Replacements in an antibody Fv modelled against a nitrite reductase subunit

The target was the small subunit of assimilatory nitrite reductase [NAD(P)H] from Planctomycetota, possibly a single domain of it.

Target sequence: MSEFETVGKVSDFEENVGQAHPVNGRMVAVFMRNGEFSAIDDLCPHMGASLAEGHVEEDTVTCPWHAWRFCIKDGTWEDNPRVKVDSFEVRVVGEDVQVRVND

Starting Fv, numbered sequentially along each chain: VH: QVQLQESGPGLVKPSETLSLTCTVSGYSISRSGIWGWIRQPPGKGLEWIGSITYNGVAFYNPSLKTRVTISVDTSKNQFSLKLSSVTAADTAVYYCARWSRELTKKRGGRGPLRVIWGQGTMVTVSS VL: QSALTQPPSASGSPGQSVTISCTGTSSDVGYMDYVSWYQQHPGKAPKLMIYEASKRPSGVPDRFSGSKSGNTASLTVSGLQAEDEADYYCSSPDSDGSLVFGGGTKLTVL

Modelled complex:
Amino acid sequence: MSEFETVGKVSDFEENVGQAHPVNGRMVAVFMRNGEFSAIDDLCPHMGASLAEGHVEEDTVTCPWHAWRFCIKDGTWEDNPRVKVDSFEVRVVGEDVQVRVND
Amino acid sequence: QVQLQESGPGLVKPSETLSLTCTVSGYSISRSGIWGWIRQPPGKGLEWIGSITYNGVAFYNPSLKTRVTISVDTSKNQFSLKLSSVTAADTAVYYCARWSRELTKKRGGRGPLRVIWGQGTMVTVSS
Amino acid sequence: QSALTQPPSASGSPGQSVTISCTGTSSDVGYMDYVSWYQQHPGKAPKLMIYEASKRPSGVPDRFSGSKSGNTASLTVSGLQAEDEADYYCSSPDSDGSLVFGGGTKLTVL
């Protein structure tokens, strides 16, 4: 099981604004809503658009290349949950936001 | 580092199924990336056939969708193309490719897009 | 699926600049700024030269530049060199999730 990596301080994140971070060899989109953090793969299935760039509304992010919306908590596509991106474990330790991406 | 190599028969008879394999070295298909097939008829332009995600979701060119299947064999680190009911119009060089983002060390930064292509393999559809 | 429209050929002398156009529709080129440009030498696989309308991947010289206005994207090659003689293709995602290529432009360096 891989280790948690720090991606930033709690204060570095804004409500509904995604940030992309490299963690254990993958790009991870990290979101904060209502004081809670979520992490999904940044790579949109549609030819690699960045999900961290997408518009966040409620618990979904819209891929910036098209209107597909993914749940920021579990990575599932809103219209068909069999289509998804990976989601990752995120925690806050002190002021540190940490993400774990397993091998 | 990451390398892609197409393989398969160079000659396929009309009405049969064209079957190609892309072998990936230096990176696990199931870890990250969008894995795709693109073809180019002799003397003509590029045509996207379809792609499959690192976690197994496939997307296809609507004009080919009824005849095409893309799949992954994680144990061999390969992904494949099957195109059924071929005609002479399917004669082309077939490329496999990968779309990914380069990792960045900058906090909150996005990595550049990277597209890696195989060398291409010619498939002729002829009697 | 309609191909994006490119001129079939373009030419310039060494040291000059050439611009190649790529025209689509509001559902592809005009939808978002996600046009890519590929260079292809004879017998070789294409190489990504521009992504997201104007960005260069690692290792692509800055004499290659891209822009987009409305439904038309442009690739400009400045300071032309003999090795720039190749076929050039644009591509764009479509709003339906597919990927569309242009018909290609043969660039000749005179």
């Amino acid at each position: 099981m891989s280790e948690f990596e720090t991606v930033g301080k709690v204060s570095d994140f804004e409500e509904n604004v995604g940030q992309a971070h490299p963690v254990n060899g993958r790009m991870v989109a990290v979101f904060m809503r209502n004081g809670e953090f979520s992490a999904i793969d940044d790579l949109c299935p549609h030819m690699g658009a960045s999900l961290a760039e997408g518009h966040v509304e409620e618990d979904t992010v819209t891929c910036p290349w098209h209107a597909w919306r993914f749940c920021i908590k579990d990575g599932t596509w809103e219209d068909n949950p069999r289509v998804k991106v990976d989601s990752f474990e995120v925690r806050v330790v002190g002021e540190d936001v940490q993400v774990r991406v397993n091998d | 580092q990451v390398q892609l190599q197409e393989s398969g028969p160079g000659l396929v008879k009309p009405s049969e199924t064209l079957s190609l394999t892309c072998t990936v070295s230096g990176y696990s298909i199931s870890r990250s990336g969008i894995w795709g097939w693109i073809r180019q008829p002799p003397g003509k332009g590029l045509e996207w056939i379809g792609s499959i995600t690192y976690n197994g979701v496939a997307f296809y060119n609507p004009s080919l969708k009824t005849r095409v299947t893309i799949s992954v064999d994680t144990s061999k680190n390969q992904f494949s193309l099957k195109l059924s009911s071929v005609t002479a119009a399917d004669t082309a060089v077939y490329y496999c490719a990968r779309w990914s983002r380069e990792l960045t060390k900058k906090r909150g930064g996005r990595g550049p897009l990277r597209v890696i292509w195989g060398q291409g393999t010619m498939v002729t559809v002829s009697s | 699926q309609s191909a994006l429209t490119q001129p079939p050929s373009a030419s310039g002398s060494p040291g000059q600049s050439v611009t190649i156009s790529c025209t689509g529709t509001s559902s592809d080129v005009g939808y978002m700024d996600y046009v890519s440009w590929y260079q292809q030498h004879p017998g070789k696989a294409p190489k990504l030269m521009i992504y997201e309308a104007s960005k260069r991947p690692s290792g692509v010289p800055d004499r290659f530049s891209g822009s987009k206005s409305g439904n038309t994207a442009s690739l400009t090659v400045s300071g032309l060199q003999a090795e720039d003689e190749a076929d050039y293709y644009c591509s764009s995602p479509d709003s339906d999730g597919s990927l569309v290529f242009g018909g290609g432009t043969k660039l000749t360096v005179l």

All structures and all effects on binding were computational predictions, not measurements.

The first mutant was heavy-chain Y27V + I34M + S51N. Ile34 had rested against target Leu43, Pro45 and Met47, while Tyr27 and Ser51 only grazed target Gly25 and Met47, respectively. The calculation strongly disfavored the combination. No reliable bound arrangement emerged, so there were no new contacts to interpret and no way to single out one replacement.

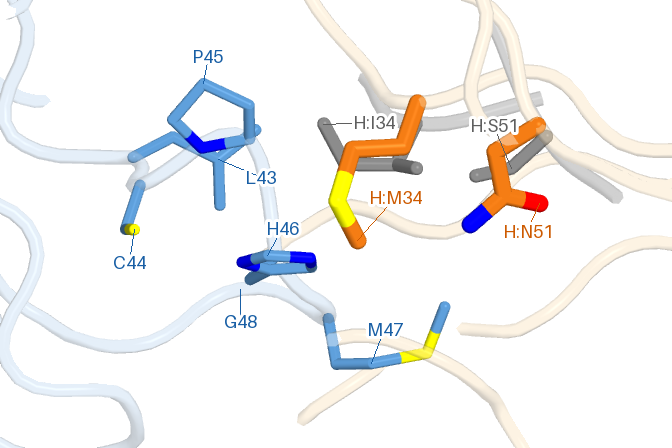
Heavy-chain I34M + S51N near target Leu43, Pro45 and Met47, with old side chains gray, new ones orange and target residues blue. Throughout, dashed lines are the polar contacts of just the one model drawn; the discussion ignores those that don't recur across predictions.

Heavy-chain R31D changed an arginine that hydrogen-bonded to the backbone of target Asn24 and Asn102 and lay against target Arg26. Computed binding went down sharply. Of these contacts, aspartate kept none, retaining only a bond from its own backbone to Arg26. Its short side chain cannot donate hydrogen bonds as arginine does, which probably explains the loss despite new contacts elsewhere.

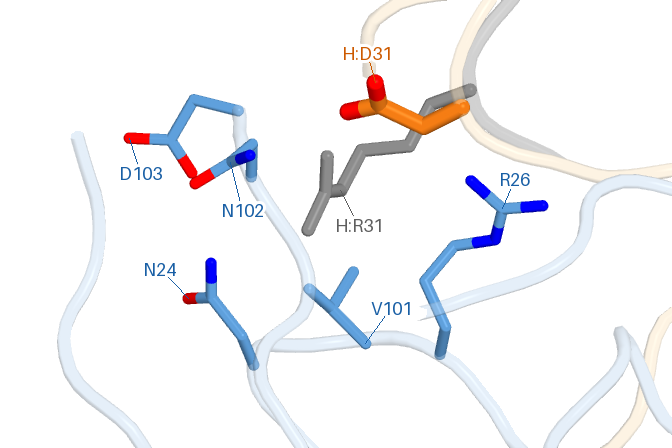
Heavy-chain R31D among target Asn24, Arg26 and Asn102.

The next mutant combined heavy-chain R31D + I34L with light-chain L99I. Besides Arg31, this altered two hydrophobic residues that met target Met47, with Ile34 also covering Leu43 and Pro45. It was predicted to weaken binding greatly, and the complex could not be modelled with confidence. R31D had been costly alone, so the result said little about the two conservative replacements.

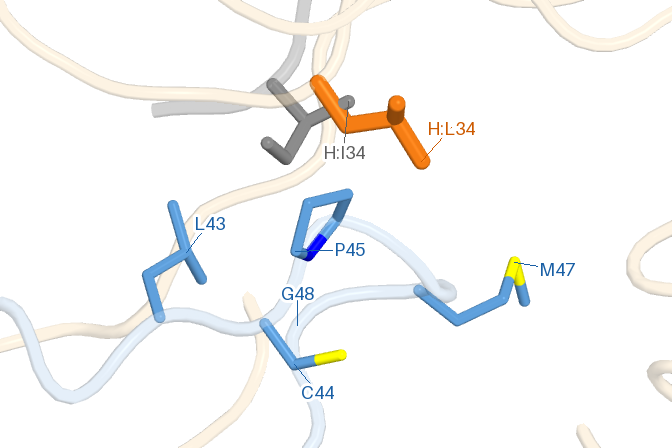
Heavy-chain I34L beside target Leu43, Pro45 and Met47.

Heavy-chain R31I + T104S again replaced the hydrogen-bonding arginine, along with a CDR-H3 threonine that brushed target Pro22 and Met27. The calculation disfavored it, though less severely. Ile31 kept the packing and backbone bond with target Arg26, and Ser104 settled against Met27. The bonds to Asn24 and Asn102 were gone, suggesting that a hydrophobic side chain could do only part of the arginine's job.

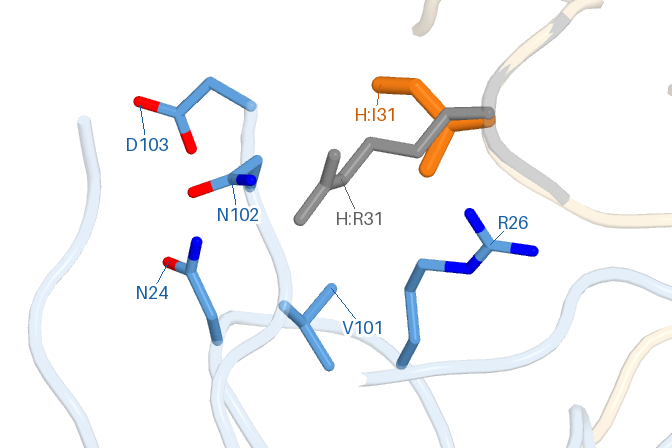
Heavy-chain R31I with target Asn24, Arg26 and Asn102.

Light-chain G30R + G97D replaced two glycines. Gly30 had no lasting contact with the target, and Gly97, in CDR-L3, just reached target His46. Computed binding went up, and this mutant became the parent sequence. Asp97 lay against target His46 and Trp68, while Arg30 stayed clear. Elsewhere, heavy-chain Trp48 met target Met47 and light-chain Tyr34 bonded to the backbone of target Pro64, although heavy-chain Ile34 lost Met47. Filling the space beside the two rings was a plausible benefit, but neither replacement was tested alone.

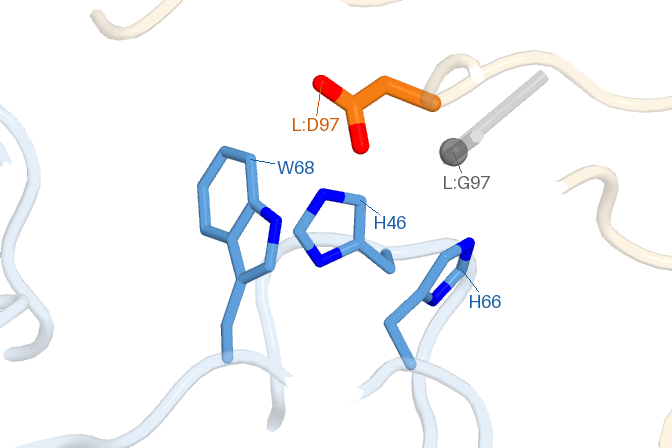
Light-chain G97D next to target His46, His66 and Trp68.

Light-chain E52R + D97S altered that new aspartate and a glutamate that packed and hydrogen-bonded with target Trp65 while sitting near the like charge of target Glu53. This pair was strongly disfavored by the calculation. Arg52 formed a salt bridge with Glu53, but its Trp65 contacts disappeared, as did the existing bridge from light-chain Lys55 to Glu53. Ser97 bonded to target His46 and left Trp68. The charge reversal apparently just traded one bridge for another while both positions gave up aromatic contacts.

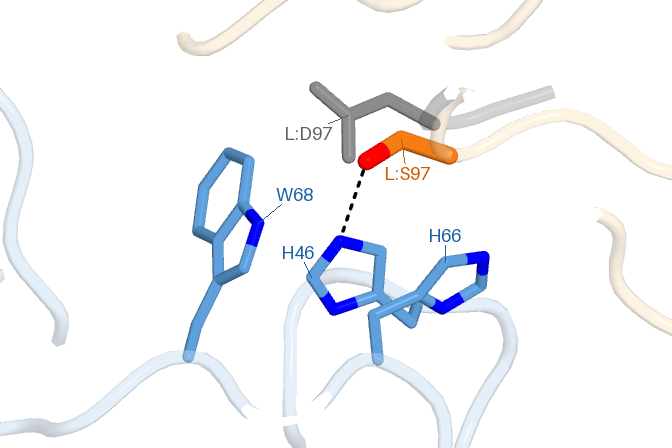
Light-chain D97S near target His46 and Trp68.

Heavy-chain Y27R + G33S + S100A involved three peripheral contacts, Tyr27 with target Gly25 and the other two with target Leu43. Computed binding fell steeply. The new residues touched the target just as lightly, but heavy-chain Arg31 lost its bonds to target Arg26 and Asn102, and heavy-chain Trp48 lost Met47. The damage may therefore have come indirectly, through a change in loop shape.

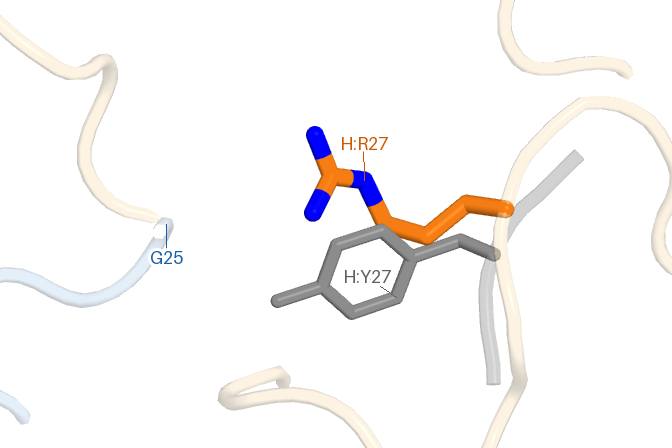
Heavy-chain Y27R beside target Gly25.

Heavy-chain L103F enlarged a CDR-H3 leucine that sat on target Pro22, Gly25, Arg26 and Met27. The replacement was predicted to weaken binding. Phenylalanine touched the same residues, so the contacts did not explain the result. The bulkier ring may have fitted this patch less comfortably.

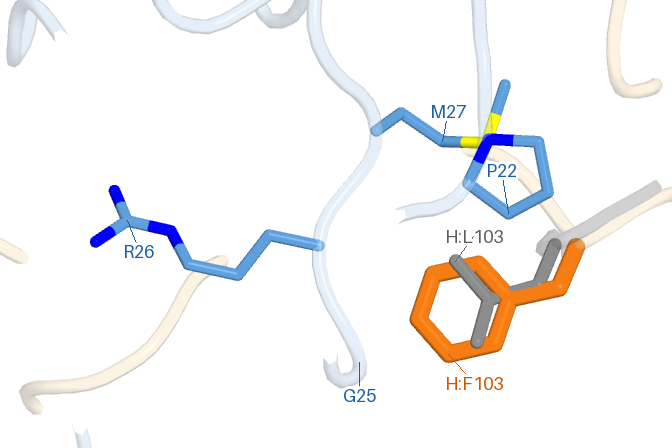
Heavy-chain L103F against target Pro22, Gly25, Arg26 and Met27.

Heavy-chain R31G + L103V + G109Q shortened that leucine, removed the arginine anchored at target Asn24, Arg26 and Asn102, and replaced a glycine skimming target Ala20 and Met27. The calculation disfavored this mutant by a wide margin. Val103 kept the leucine's partners and Gln109 remained marginal, but Gly31 made no persistent contact. Given the earlier results, loss of Arg31 was the likeliest cause.

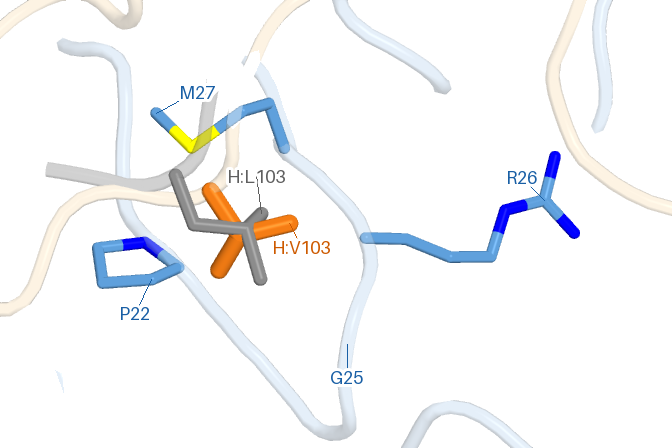
Heavy-chain L103V with target Pro22, Gly25, Arg26 and Met27.

Heavy-chain G111S added a small side chain where CDR-H3 had only just reached target Met27. The calculation favored it, and it was carried forward into the parent sequence. Ser111 now pressed against Met27, as did heavy-chain Arg101. Heavy-chain Ile34 regained target Met47, and heavy-chain Tyr27 bonded to the backbone of target Gly25. Here a single replacement earned the credit, probably by filling a gap and restraining a flexible, glycine-rich loop.

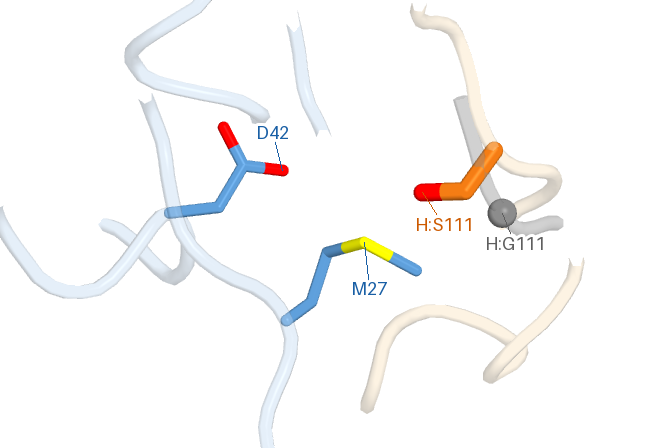
Heavy-chain G111S near target Met27 and Asp42.

Light-chain D94T + L99I changed two CDR-L3 residues in weak contact, Asp94 with target His46 and His66, and Leu99 with target Met47. Computed binding was essentially unchanged, and the parent sequence was kept. Ile99 made firmer contact with Met47, while Thr94 only brushed His66. These positions seemed to tolerate modest changes without profiting from them.

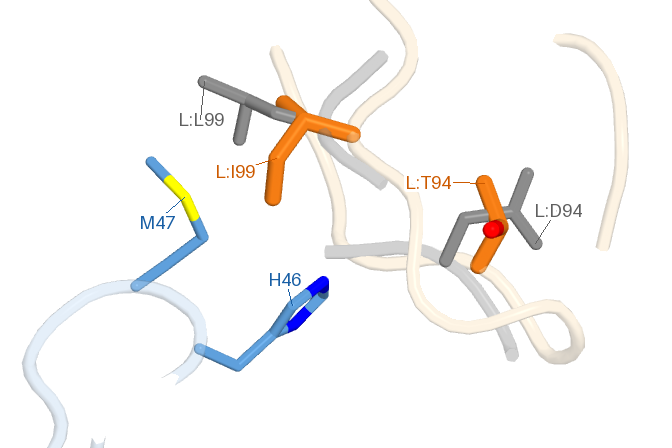
Light-chain D94T + L99I beside target His46 and Met47.

Heavy-chain Y54H + L103P + P112E came next. Tyr54, in CDR-H2, had lain against target Asp41 and Asp86 and bonded to the latter's backbone. Leu103 had covered target Pro22 and Gly25 through Met27, and Pro112 had no steady partner. The mutant was predicted to strengthen binding and became the parent sequence. His54 hydrogen-bonded to the Asp86 side chain, Pro103 kept Pro22 and Met27, and Glu112 remained unengaged. Heavy-chain Ser111 gained a hydrogen bond to target Asp42, and heavy-chain Arg101 reached Leu43. Histidine suits an acidic partner, and relocating a proline may have reshaped CDR-H3, but the three contributions could not be separated.

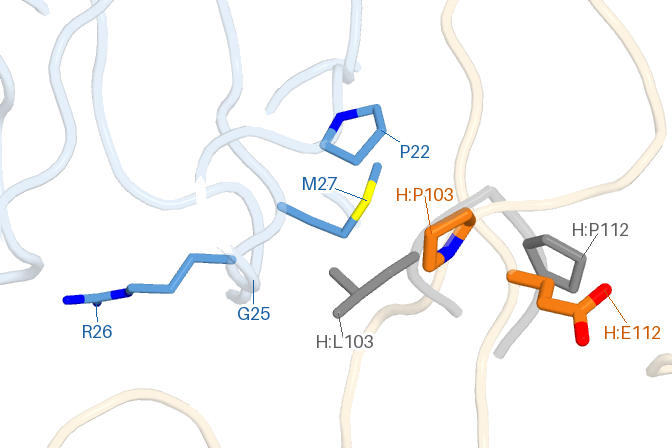
Heavy-chain L103P + P112E, shown with target Pro22, Gly25, Arg26 and Met27.

Light-chain Y31H + D94K replaced a tyrosine at the edge of target Trp65 and His66 and an aspartate whose backbone bonded to His66. The calculation was indifferent, and neither replacement was retained. His31 still grazed Trp65, and Lys94 kept the backbone bond. A bond made by the main chain can survive even a charge reversal, which likely accounted for the tolerance at position 94.

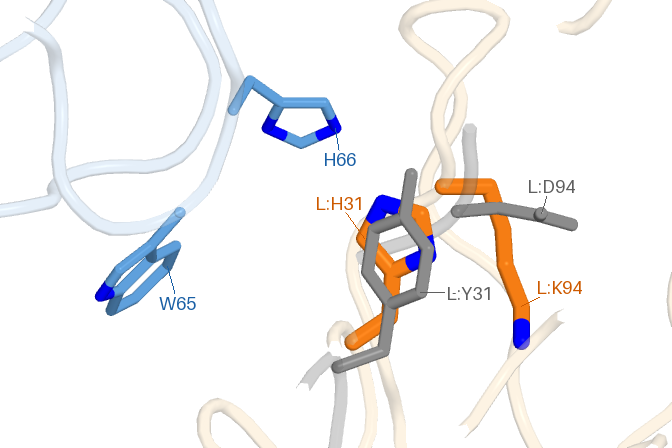
Light-chain Y31H + D94K near target Trp65 and His66.

Light-chain P93L changed a proline seated against target Trp65 and His66. Predicted binding stayed about level, so the proline remained. Leucine kept Trp65 and reached target His46 and Met47, but it left His66, and light-chain Asp94 lost its bond to that residue. The gains and losses appeared to cancel.

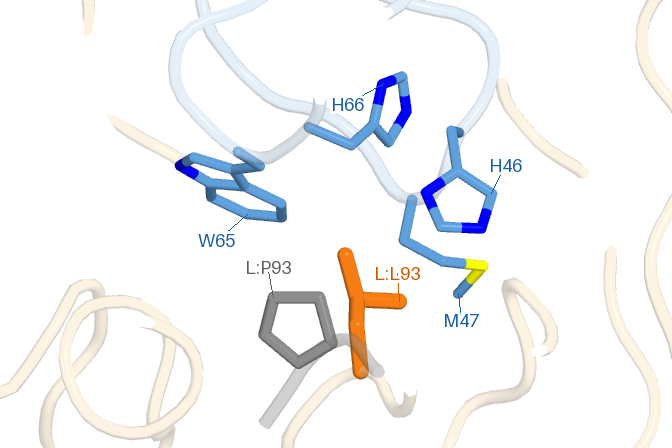
Light-chain P93L among target His46, Met47, Trp65 and His66.

Heavy-chain R101P + G109Q + S111G altered three engaged CDR-H3 residues. Arg101 had stretched across target Met27, Leu43, Ala49 and Ser50 and bonded to the backbone of Gly48. Gly109 had shared a main-chain hydrogen bond with target Ala20, and Ser111 had bonded to target Asp42. Computed binding went down heavily. Pro101 kept only Met27 and Leu43, and the bonds to Gly48, Ala20 and Asp42 all vanished. These losses together probably loosened the loop's hold on the target.

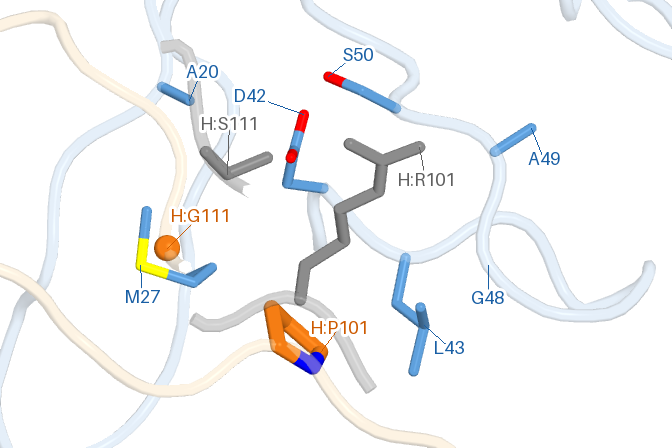
Heavy-chain R101P + S111G near target Met27, Asp42, Leu43 and Gly48.

Heavy-chain R101A + R114N was combined with light-chain D97S. Arg101 had the broad contacts just described, Arg114 had no stable ones, and Asp97 lay against target His46 and Trp68. The mutant was disfavored by the calculation. Ala101 touched only target Met27, Ser97 kept His46 but lost Trp68, and Asn114 stayed out of contact. Shortening either Arg101 or Asp97 could have been responsible, since both gave up contacts.

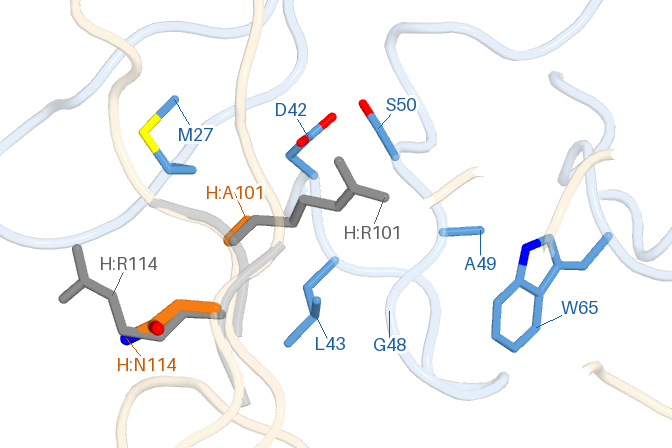
Heavy-chain R101A + R114N, shown with target Met27, Leu43, Gly48, Ala49 and Ser50.

The best design overall thus carried heavy-chain Y54H + L103P + G111S + P112E and light-chain G30R + G97D. Its interface was modelled confidently, and its predicted binding was far stronger than that of the starting Fv.

Final Fv: VH: QVQLQESGPGLVKPSETLSLTCTVSGYSISRSGIWGWIRQPPGKGLEWIGSITHNGVAFYNPSLKTRVTISVDTSKNQFSLKLSSVTAADTAVYYCARWSREPTKKRGGRSELRVIWGQGTMVTVSS VL: QSALTQPPSASGSPGQSVTISCTGTSSDVRYMDYVSWYQQHPGKAPKLMIYEASKRPSGVPDRFSGSKSGNTASLTVSGLQAEDEADYYCSSPDSDDSLVFGGGTKLTVL

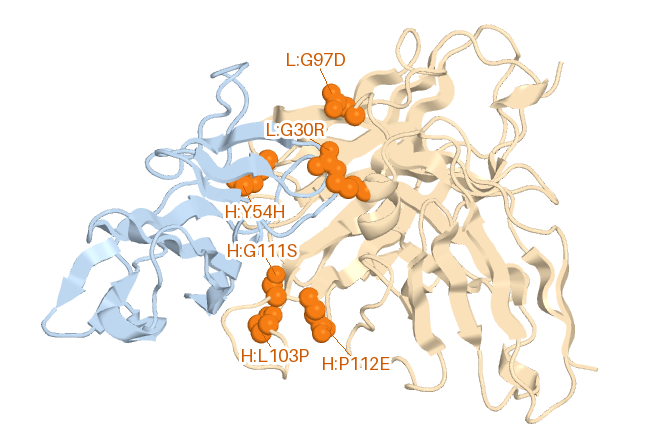
The whole final complex, with the target pale blue, the binder pale orange and side chains that differ from the start as orange spheres.

Taken together, the predictions favored hydrophobic cover for target Leu43, Pro45 and Met47, supplied by heavy-chain Ile34, Trp48 and Val57 and light-chain Leu99. They favored long hydrogen-bond donors at heavy-chain positions 31 and 101, where arginines reached the target backbone at Asn24 and Gly48. Smaller donors, heavy-chain His54 and Ser111, suited target Asp86 and Asp42, and a compact residue such as heavy-chain Pro103 suited target Pro22 and Met27. Target His46 and Trp68 were met by heavy-chain Phe59 and light-chain Asp97, and target Trp65 by light-chain Tyr34, Glu52 and Pro93. Light-chain positions 93, 94 and 99 allowed some variation.

The predictions argued most clearly against replacing heavy-chain Arg31 or putting phenylalanine at heavy-chain position 103. On evidence from combined replacements only, they also argued against shortening heavy-chain Arg101 or light-chain Asp97, replacing heavy-chain Gly109, and pursuing a salt bridge to target Glu53 at the expense of contact with Trp65.